The site on this Verrucomicrobiota thioesterase mixes hydrophobic side chains with acidic and basic ones, largely on helices and loops. The chemical problem for a binder, here a nanobody, is to cover the greasy surface without burying charges that have no partner.

Target sequence: MSLLKNIHAKFTTILQVRPDDIDMNKHVHSSRYLDYVLAARFDQMERCYKMPMQSFLDIGLSWYIKTSHIEFIRPLKINDHFSVTTNIESFYNKGVKIEFEINRKENNKICSKGFMDCSLIDINSGRSITIPDDIKKLYEI

Starting nanobody: QVQLQESGGGLVQAGGSLRLSCAASGSLSSGYLAGWYRQAPGKQREFVAISLGERTRPAGSVKGRFTISRDNAKNTVYLQMNSLEPEDTAVYYCNVIRGGQEYWGQGTQVTVSA

In silico complex, binder last:
Amino acid sequence: MSLLKNIHAKFTTILQVRPDDIDMNKHVHSSRYLDYVLAARFDQMERCYKMPMQSFLDIGLSWYIKTSHIEFIRPLKINDHFSVTTNIESFYNKGVKIEFEINRKENNKICSKGFMDCSLIDINSGRSITIPDDIKKLYEI
Amino acid sequence: QVQLQESGGGLVQAGGSLRLSCAASGSLSSGYLAGWYRQAPGKQREFVAISLGERTRPAGSVKGRFTISRDNAKNTVYLQMNSLEPEDTAVYYCNVIRGGQEYWGQGTQVTVSA
Repeated sequence: MSLLKNIHAKFTTILQVRPDDIDMNKHVHSSRYLDYVLAARFDQMERCYKMPMQSFLDIGLSWYIKTSHIEFIRPLKINDHFSVTTNIESFYNKGVKIEFEINRKENNKICSKGFMDCSLIDINSGRSITIPDDIKKLYEI
Repeated sequence: QVQLQESGGGLVQAGGSLRLSCAASGSLSSGYLAGWYRQAPGKQREFVAISLGERTRPAGSVKGRFTISRDNAKNTVYLQMNSLEPEDTAVYYCNVIRGGQEYWGQGTQVTVSA
């Protein structure tokens, strides 16, 4: 997997912490960070790849998160603006590994990082499928 | 850069058939999403059919009547339209998504007379 040339660009979405994201410690709930990553990835799918989730649904396919890993390095706080940068790290037989990094916009300090492993599912059968080369090539940007 | 040009539209009687072609100026070899959309006067553009690799999906309203296909050697996407109805009257647009870019043709008019 790491032997493939780097053909996957990084894309960035800017978001802002909402008041209802805040826990009793005045920090963003740990559970909200994956929501930020998903929101950013949906934006990037549509804006950067021109392939919103609806395009996959239209041909009977859907992406599901199989696993995720997230590190909490510095807390986000009320009113923070932050960037969510993602890139495809690699494709493997039935999935894709997507890396992400969340940085506070004010000072560019890293707040969180990790990855998601996503599977491509045939909606009619409910089963994961081998990712076709045509789809992999759509993500070579 | 890809440029798309539709052809094959025209006037046809209800029950008839037409085949639309969408010729691309650049190579489409593989790794693209192709689609056909249509827009009738006063209506929003609506989905007709989509193709990615060997997967195709027609809109429910045209299922069984319209078939999207493609010939990568000719850099062409097709829409075979059978059993045409007056409600199919619209401008038909070809759409290709490739390499993070979206391309549209200028459209071809299809008119189905009663």

No binder here has been made or tested, and all structures and binding effects are computed. Numbering is sequential along each chain and follows no antibody scheme.

At the start, the binder's CDR1 hydrogen-bonds to the target's Asp134 and Lys137, CDR2 covers the target's Ile59 and neighbouring hydrophobic residues, and CDR3 lies against the target's Lys50 and Met51. Every substitution is in the binder. Each trial is compared with the baseline, the best design so far, and its substitutions carry forward only if it improves on that design.

Trial 1 puts valine in place of Ile97 and lysine in place of Arg98, both in CDR3. The binder's predicted hold on the target tightens. Valine, one carbon smaller, still rests against the target's Lys50 and Met51, and neither basic residue at 98 makes a lasting contact. The contacts do not explain the gain. This design becomes the baseline.

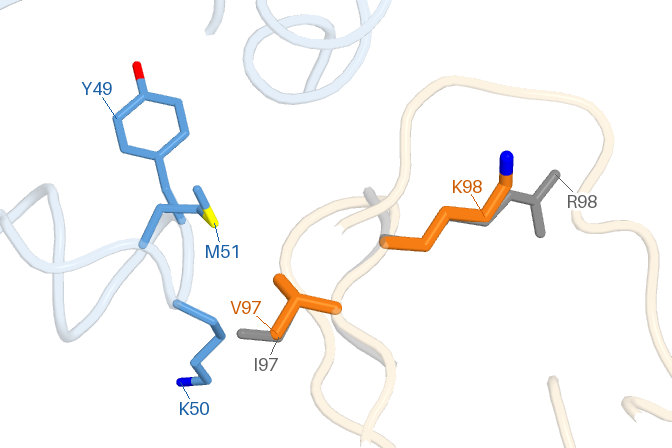
Valine in place of Ile97 and lysine in place of Arg98 near the target's Lys50 and Met51, with old side chains gray, new ones orange and target residues blue. Here and below, any dashes link polar atoms that lie close in one sampled model; some don't hold up in repeat predictions, and the text doesn't count them.

With serine in place of Thr56 and asparagine in place of Arg57, trial 2 is modelled to hold the target more firmly. Position 56 only grazes the target's Ile59, before and after. Arg57 hydrogen-bonded to the target backbone at Leu57 and Asp58; asparagine keeps the Asp58 bond and the packing on Ile59, but gives up the Leu57 bond and the packing on Asp58. The binder's Leu52 gains contact with the target's Asp134, while its Leu33 and Val97 leave the target's Met51. A short amide may do the essential job with less flexibility to lose, though neither substitution is isolated. Both enter the baseline.

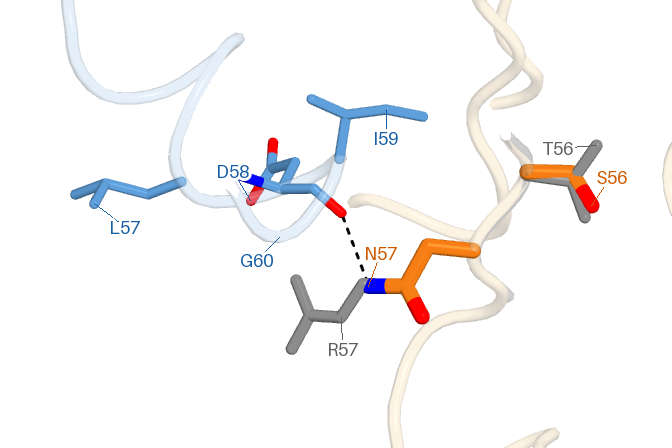
Asparagine in place of Arg57 and serine in place of Thr56, beside the target's Leu57, Asp58 and Ile59.

Carrying lysine in place of Ser51 and tyrosine in place of Arg55, the binder in trial 3 is predicted to be far weaker than the baseline. Arg55 lay across the target's Ile59 and Leu61 and formed a salt bridge with its Asp122. Tyrosine reaches the target's Leu61, Ile129 and Pro132, but has no charge to offer Asp122. Lysine loses the serine's faint touch on Ile59. The missing salt bridge is a plausible cause.

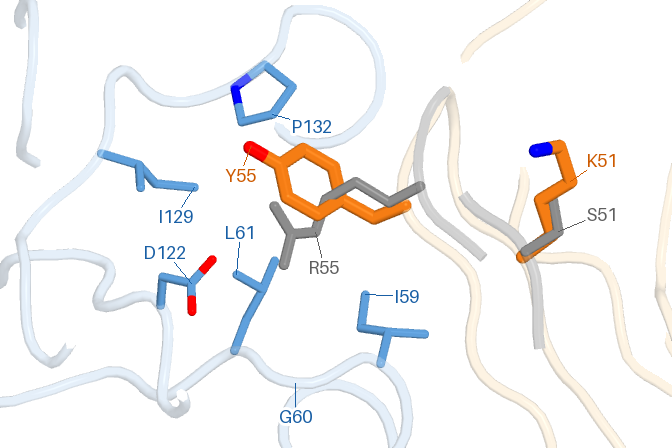
Tyrosine in place of Arg55 and lysine in place of Ser51, with the target's Leu61, Asp122 and Ile129.

In trial 4, incorporating leucine in place of Ser30 and tryptophan in place of Leu33 is expected to reduce affinity sharply. Tryptophan spreads over the target's Met51, Ser55, Ile59 and Leu138, a patch Leu33 hardly reached. However, leucine cannot replace the hydrogen bond from Ser30 to the target's Lys137, and the backbone bond from the binder's Gly31 to the target's Asp134 also disappears. Added hydrophobic contact apparently fails to pay for these polar anchors.

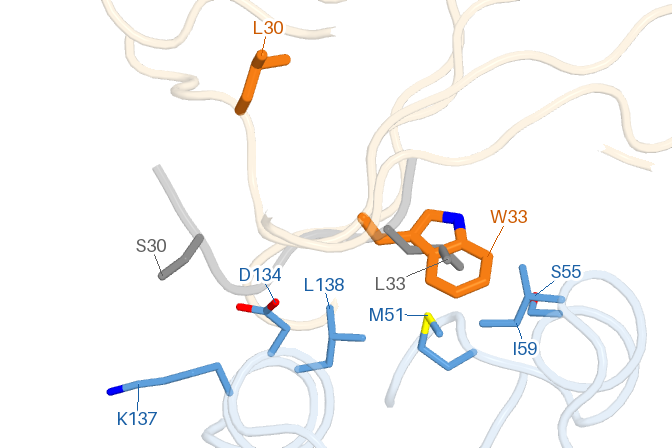
Tryptophan in place of Leu33 and leucine in place of Ser30, with the target's Met51, Lys137 and Leu138.

Trial 5 takes leucine in place of Gly99 and serine in place of Gly100, and predicted binding deteriorates. These CDR3 glycines only skimmed the target. Both new side chains settle on the target's Ile141, and serine also meets its Tyr49. The extra contact does not account for a loss; the loop may need backbone shapes that glycine adopts most easily.

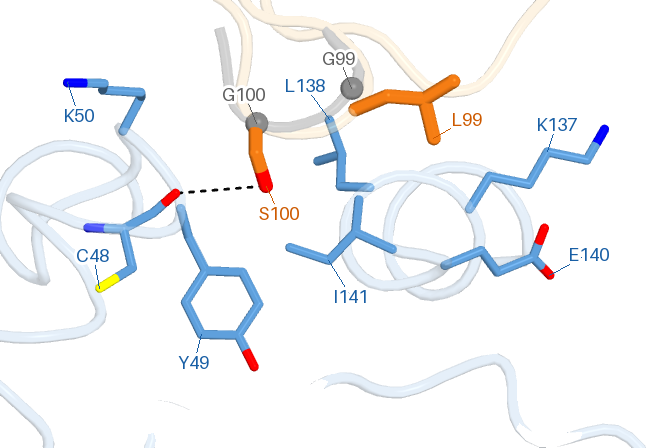
Leucine in place of Gly99 and serine in place of Gly100, near the target's Tyr49 and Ile141.

With isoleucine in place of Arg55 and aspartate in place of Gly99 in trial 6, the modelled hold loosens. Isoleucine keeps contact with the target's Ile59 but loses Leu61 and the salt bridge to Asp122. Aspartate, like the glycine, scarcely reaches the target's Ile141. Either the lost ion pair or a stiffer CDR3 could be responsible.

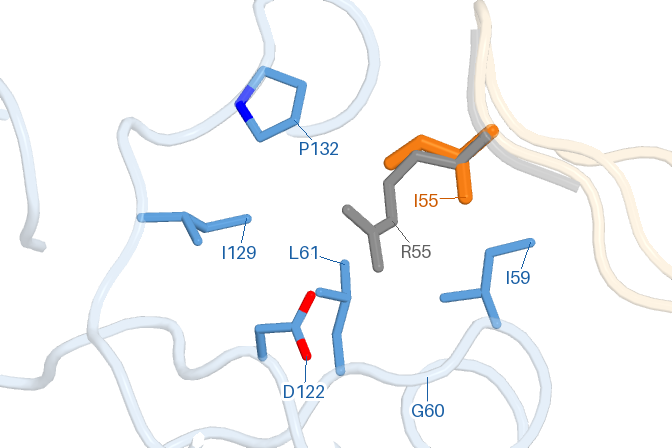
Isoleucine in place of Arg55, with the target's Ile59, Leu61 and Asp122.

Given glutamine in place of Gly31 and isoleucine in place of Ser51, trial 7 is computed to hold the target much less firmly. Glutamine leans on the target's Lys137, but the CDR1 hydrogen bonds to Asp134 and Lys137 both vanish. Isoleucine finds no stable partner, and the binder's Arg55 and Asn57 slip off the target's Ile59. A side chain at 31 may keep the backbone from approaching closely enough.

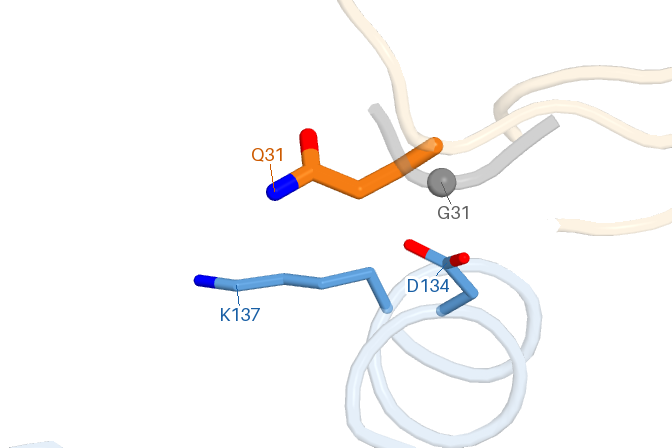
Glutamine in place of Gly31, beside the target's Asp134 and Lys137.

Carrying tyrosine in place of Ile50 and tryptophan in place of Gln101, trial 8 is predicted to be a far weaker binder. Ile50 sat against the target's Asp58 and Ile59, while Gln101 just brushed its Lys50. The variant has no reliable docking position, so its contacts cannot be read. An aromatic ring may be too bulky at 50, but the tryptophan could also contribute.

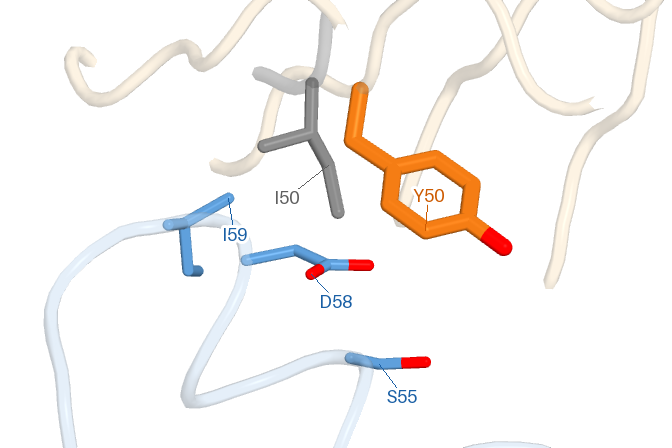
Tyrosine in place of Ile50, with the target's Ser55, Asp58 and Ile59.

For trial 9, incorporating valine in place of Leu33 and serine in place of Arg55 is expected to cut affinity severely. Again, no dependable complex emerges. Leu33 had only marginal contact with the target, so suspicion falls mainly on serine, which is too short to span the target's Leu61 and cannot form a salt bridge with its Asp122.

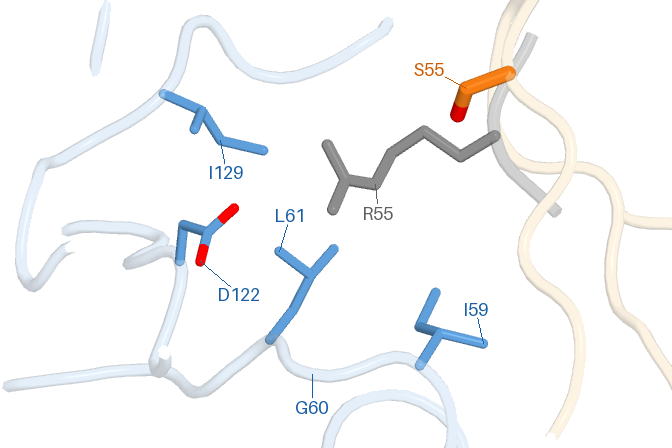
Serine in place of Arg55, with the target's Ile59, Leu61 and Asp122.

Trial 10 has histidine in place of both Gly31 and Gly53, and predicted binding deteriorates greatly. His53 hydrogen-bonds to the target's Asp134 and contacts its Pro132 and Ile135, while His31 rests on Asp134 and Lys137. Yet both original CDR1 hydrogen bonds are gone, and the binder's Ile50 leaves the target's Asp58 and Ile59. The rings seem to gain local contacts by displacing the binder.

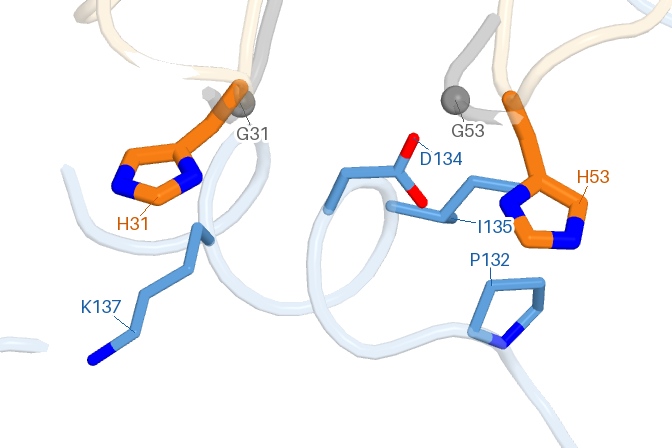
Histidine in place of Gly31 and Gly53, with the target's Pro132, Asp134, Ile135 and Lys137.

With phenylalanine in place of Tyr32 and alanine in place of Gly100 in trial 11, the computed hold loosens. Either ring at 32 makes only glancing contact with the target's Leu138. Alanine presses on the target's Ile141, where glycine lightly touched Cys48, Tyr49, Lys50 and Ile141. The contacts give no clear cause, though this is another setback involving Gly100.

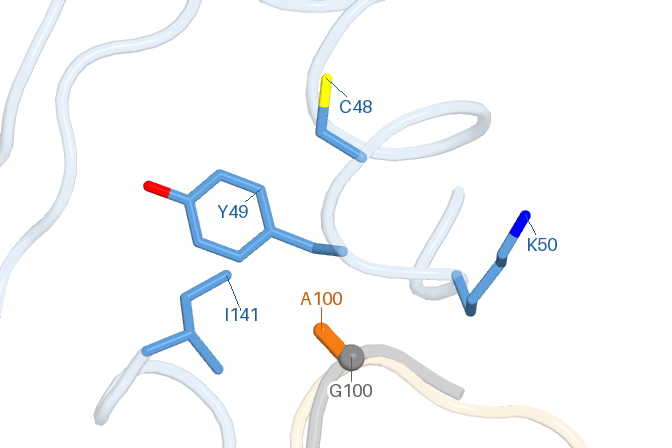
Alanine in place of Gly100, near the target's Tyr49, Lys50 and Ile141.

With glutamine in place of Asn57 and leucine in place of Gln101, trial 12 is modelled to hold the target about as firmly as the baseline. The longer amide preserves the hydrogen bond to the target's Asp58 backbone and the contact with its Ile59. Position 101 stays at the fringe of the target's Lys50. Both positions appear to tolerate some change, but the baseline stands.

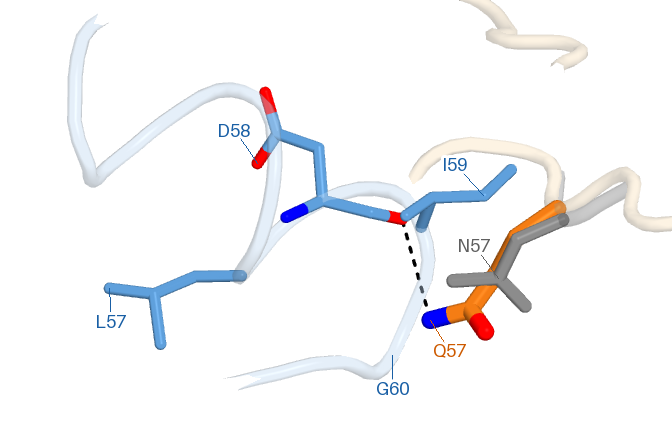
Glutamine in place of Asn57, beside the target's Asp58 and Ile59.

Carrying leucine in place of Ala34 and arginine in place of Gly99, the binder in trial 13 is predicted to be weaker. Arginine gains a salt bridge and a backbone hydrogen bond with the target's Glu140, and position 34 stays out of the interface. Those contacts do not explain the decline. Losing the glycine, or crowding the nanobody's own fold at 34, may outweigh the new ion pair.

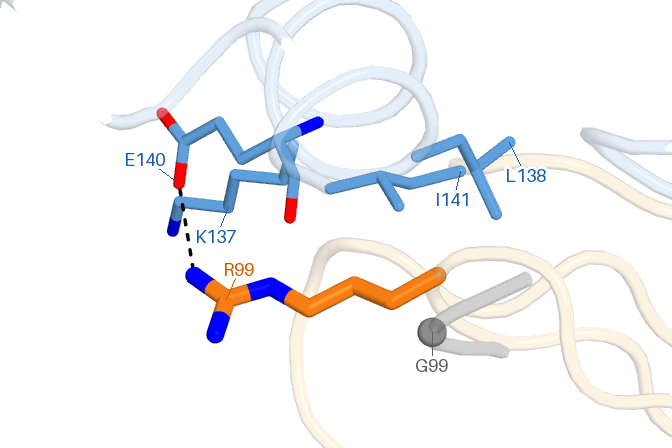
Arginine in place of Gly99, with the target's Glu140 and Ile141.

In trial 14, incorporating aspartate in place of Ser30 and phenylalanine in place of Leu52 is expected to lower affinity substantially. Aspartate touches the target's Lys137 without the serine's hydrogen bond, and puts a negative charge near its Asp134. Phenylalanine retains the leucine's contacts with the target's Ile59, Asp134 and Ile135 but loses Leu138. Repulsion and a poorer fit may both contribute.

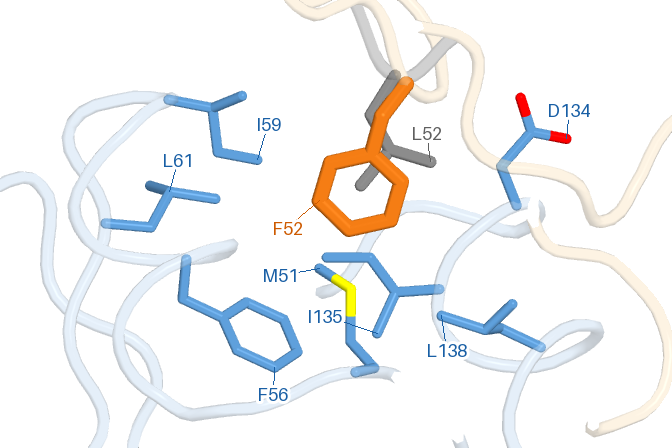
Phenylalanine in place of Leu52, among the target's Ile59, Ile135 and Leu138.

Trial 15 brings aspartate in place of Glu54 and isoleucine in place of Val97, and predicted binding deteriorates. Neither acid at 54 engages the target consistently, and both residues at 97 rest on the target's Lys50, so the contacts leave this unexplained. Together with trial 1, the result hints at a preference for valine without isolating it.

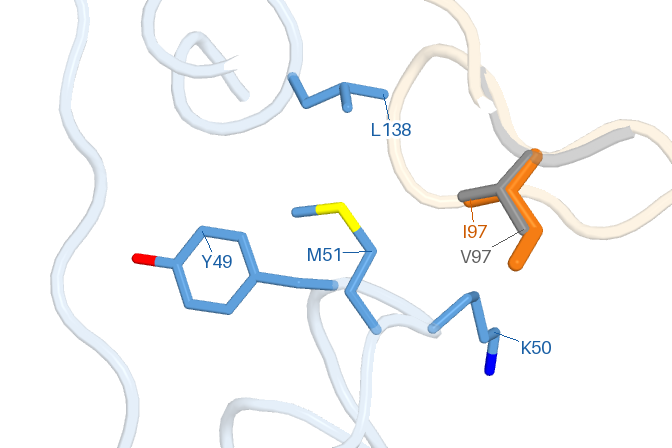
Isoleucine in place of Val97, near the target's Lys50 and Met51.

With serine in place of Gly31 and alanine in place of Arg55 in trial 16, the modelled hold loosens drastically. The binder can no longer be placed with confidence. The pair alters the residue that hydrogen-bonded to the target's Asp134 and removes the charge that paired with its Asp122, probably disturbing two anchors at once.

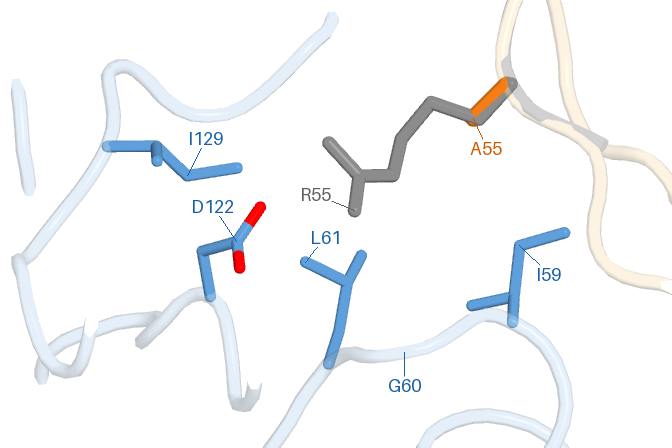
Alanine in place of Arg55, laid onto the earlier design's pose, with the target's Leu61 and Asp122.

Given asparagine in place of Gly31 and arginine in place of Tyr32, trial 17 is computed to hold the target far less firmly. Its bound position is also uncertain. Tyr32 only grazed the target's Leu138, whereas Gly31 bonded to its Asp134. Crowding at 31 would fit the earlier trials, though arginine might also be repelled by the target's Lys137.

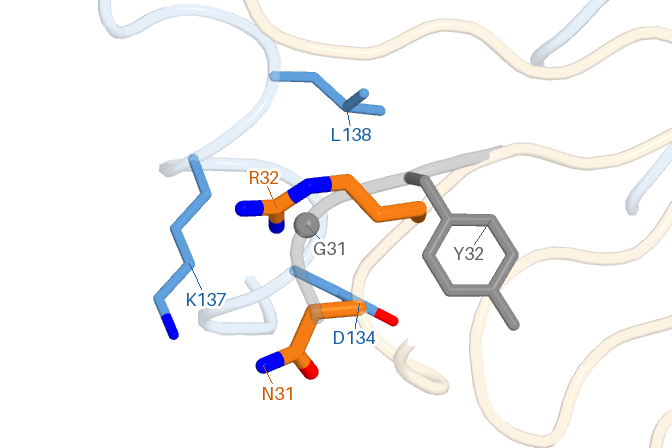
Asparagine in place of Gly31 and arginine in place of Tyr32, near the target's Asp134, Lys137 and Leu138.

The best design overall comes from trial 2 and carries Ser56, Asn57, Val97 and Lys98. It is predicted to bind far better than the starting nanobody, with a confidently modelled interface.

Final nanobody: QVQLQESGGGLVQAGGSLRLSCAASGSLSSGYLAGWYRQAPGKQREFVAISLGERSNPAGSVKGRFTISRDNAKNTVYLQMNSLEPEDTAVYYCNVVKGGQEYWGQGTQVTVSA

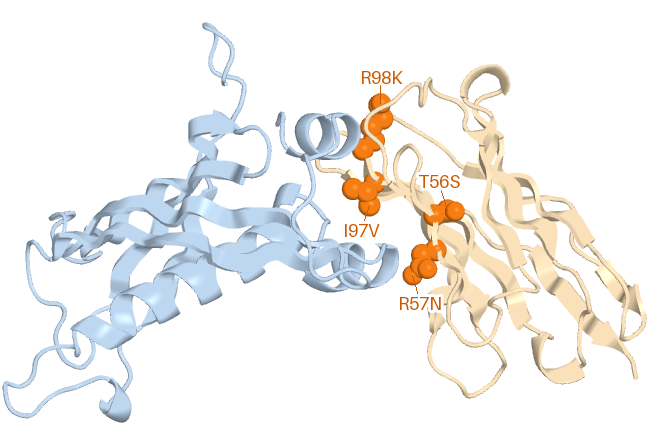
The whole final complex, with the target pale blue, the binder pale orange and side chains that differ from the start as orange spheres.

For this target, the predictions favor a compact hydrophobic centre flanked by polar anchors, although paired substitutions make each assignment an inference. The binder's Ile50 and Leu52 supply medium-sized aliphatic chains over the target's Ile59, with Leu52 extending to Ile135 and Leu138. Binder position 55 calls for arginine, long enough to cross the target's Leu61 and charged to pair with its Asp122. In CDR1, the small hydroxyl side chain of Ser30 bonds to the target's Lys137, and Gly31 brings its backbone up to the target's Asp134. Either amide at binder position 57 can bond to the backbone of the target's Asp58, which framework Phe47 also contacts. In CDR3, Val97 and Glu102 lie against the target's Lys50.

The predictions argue against replacing Arg55 with a neutral residue, adding side chains at the binder's glycines 31, 99 and 100, putting aromatic rings at 50 or 52, or placing an acid beside the target's Asp134. New contacts repeatedly fail to improve modelled binding when they come with the loss of an anchor or a loop glycine.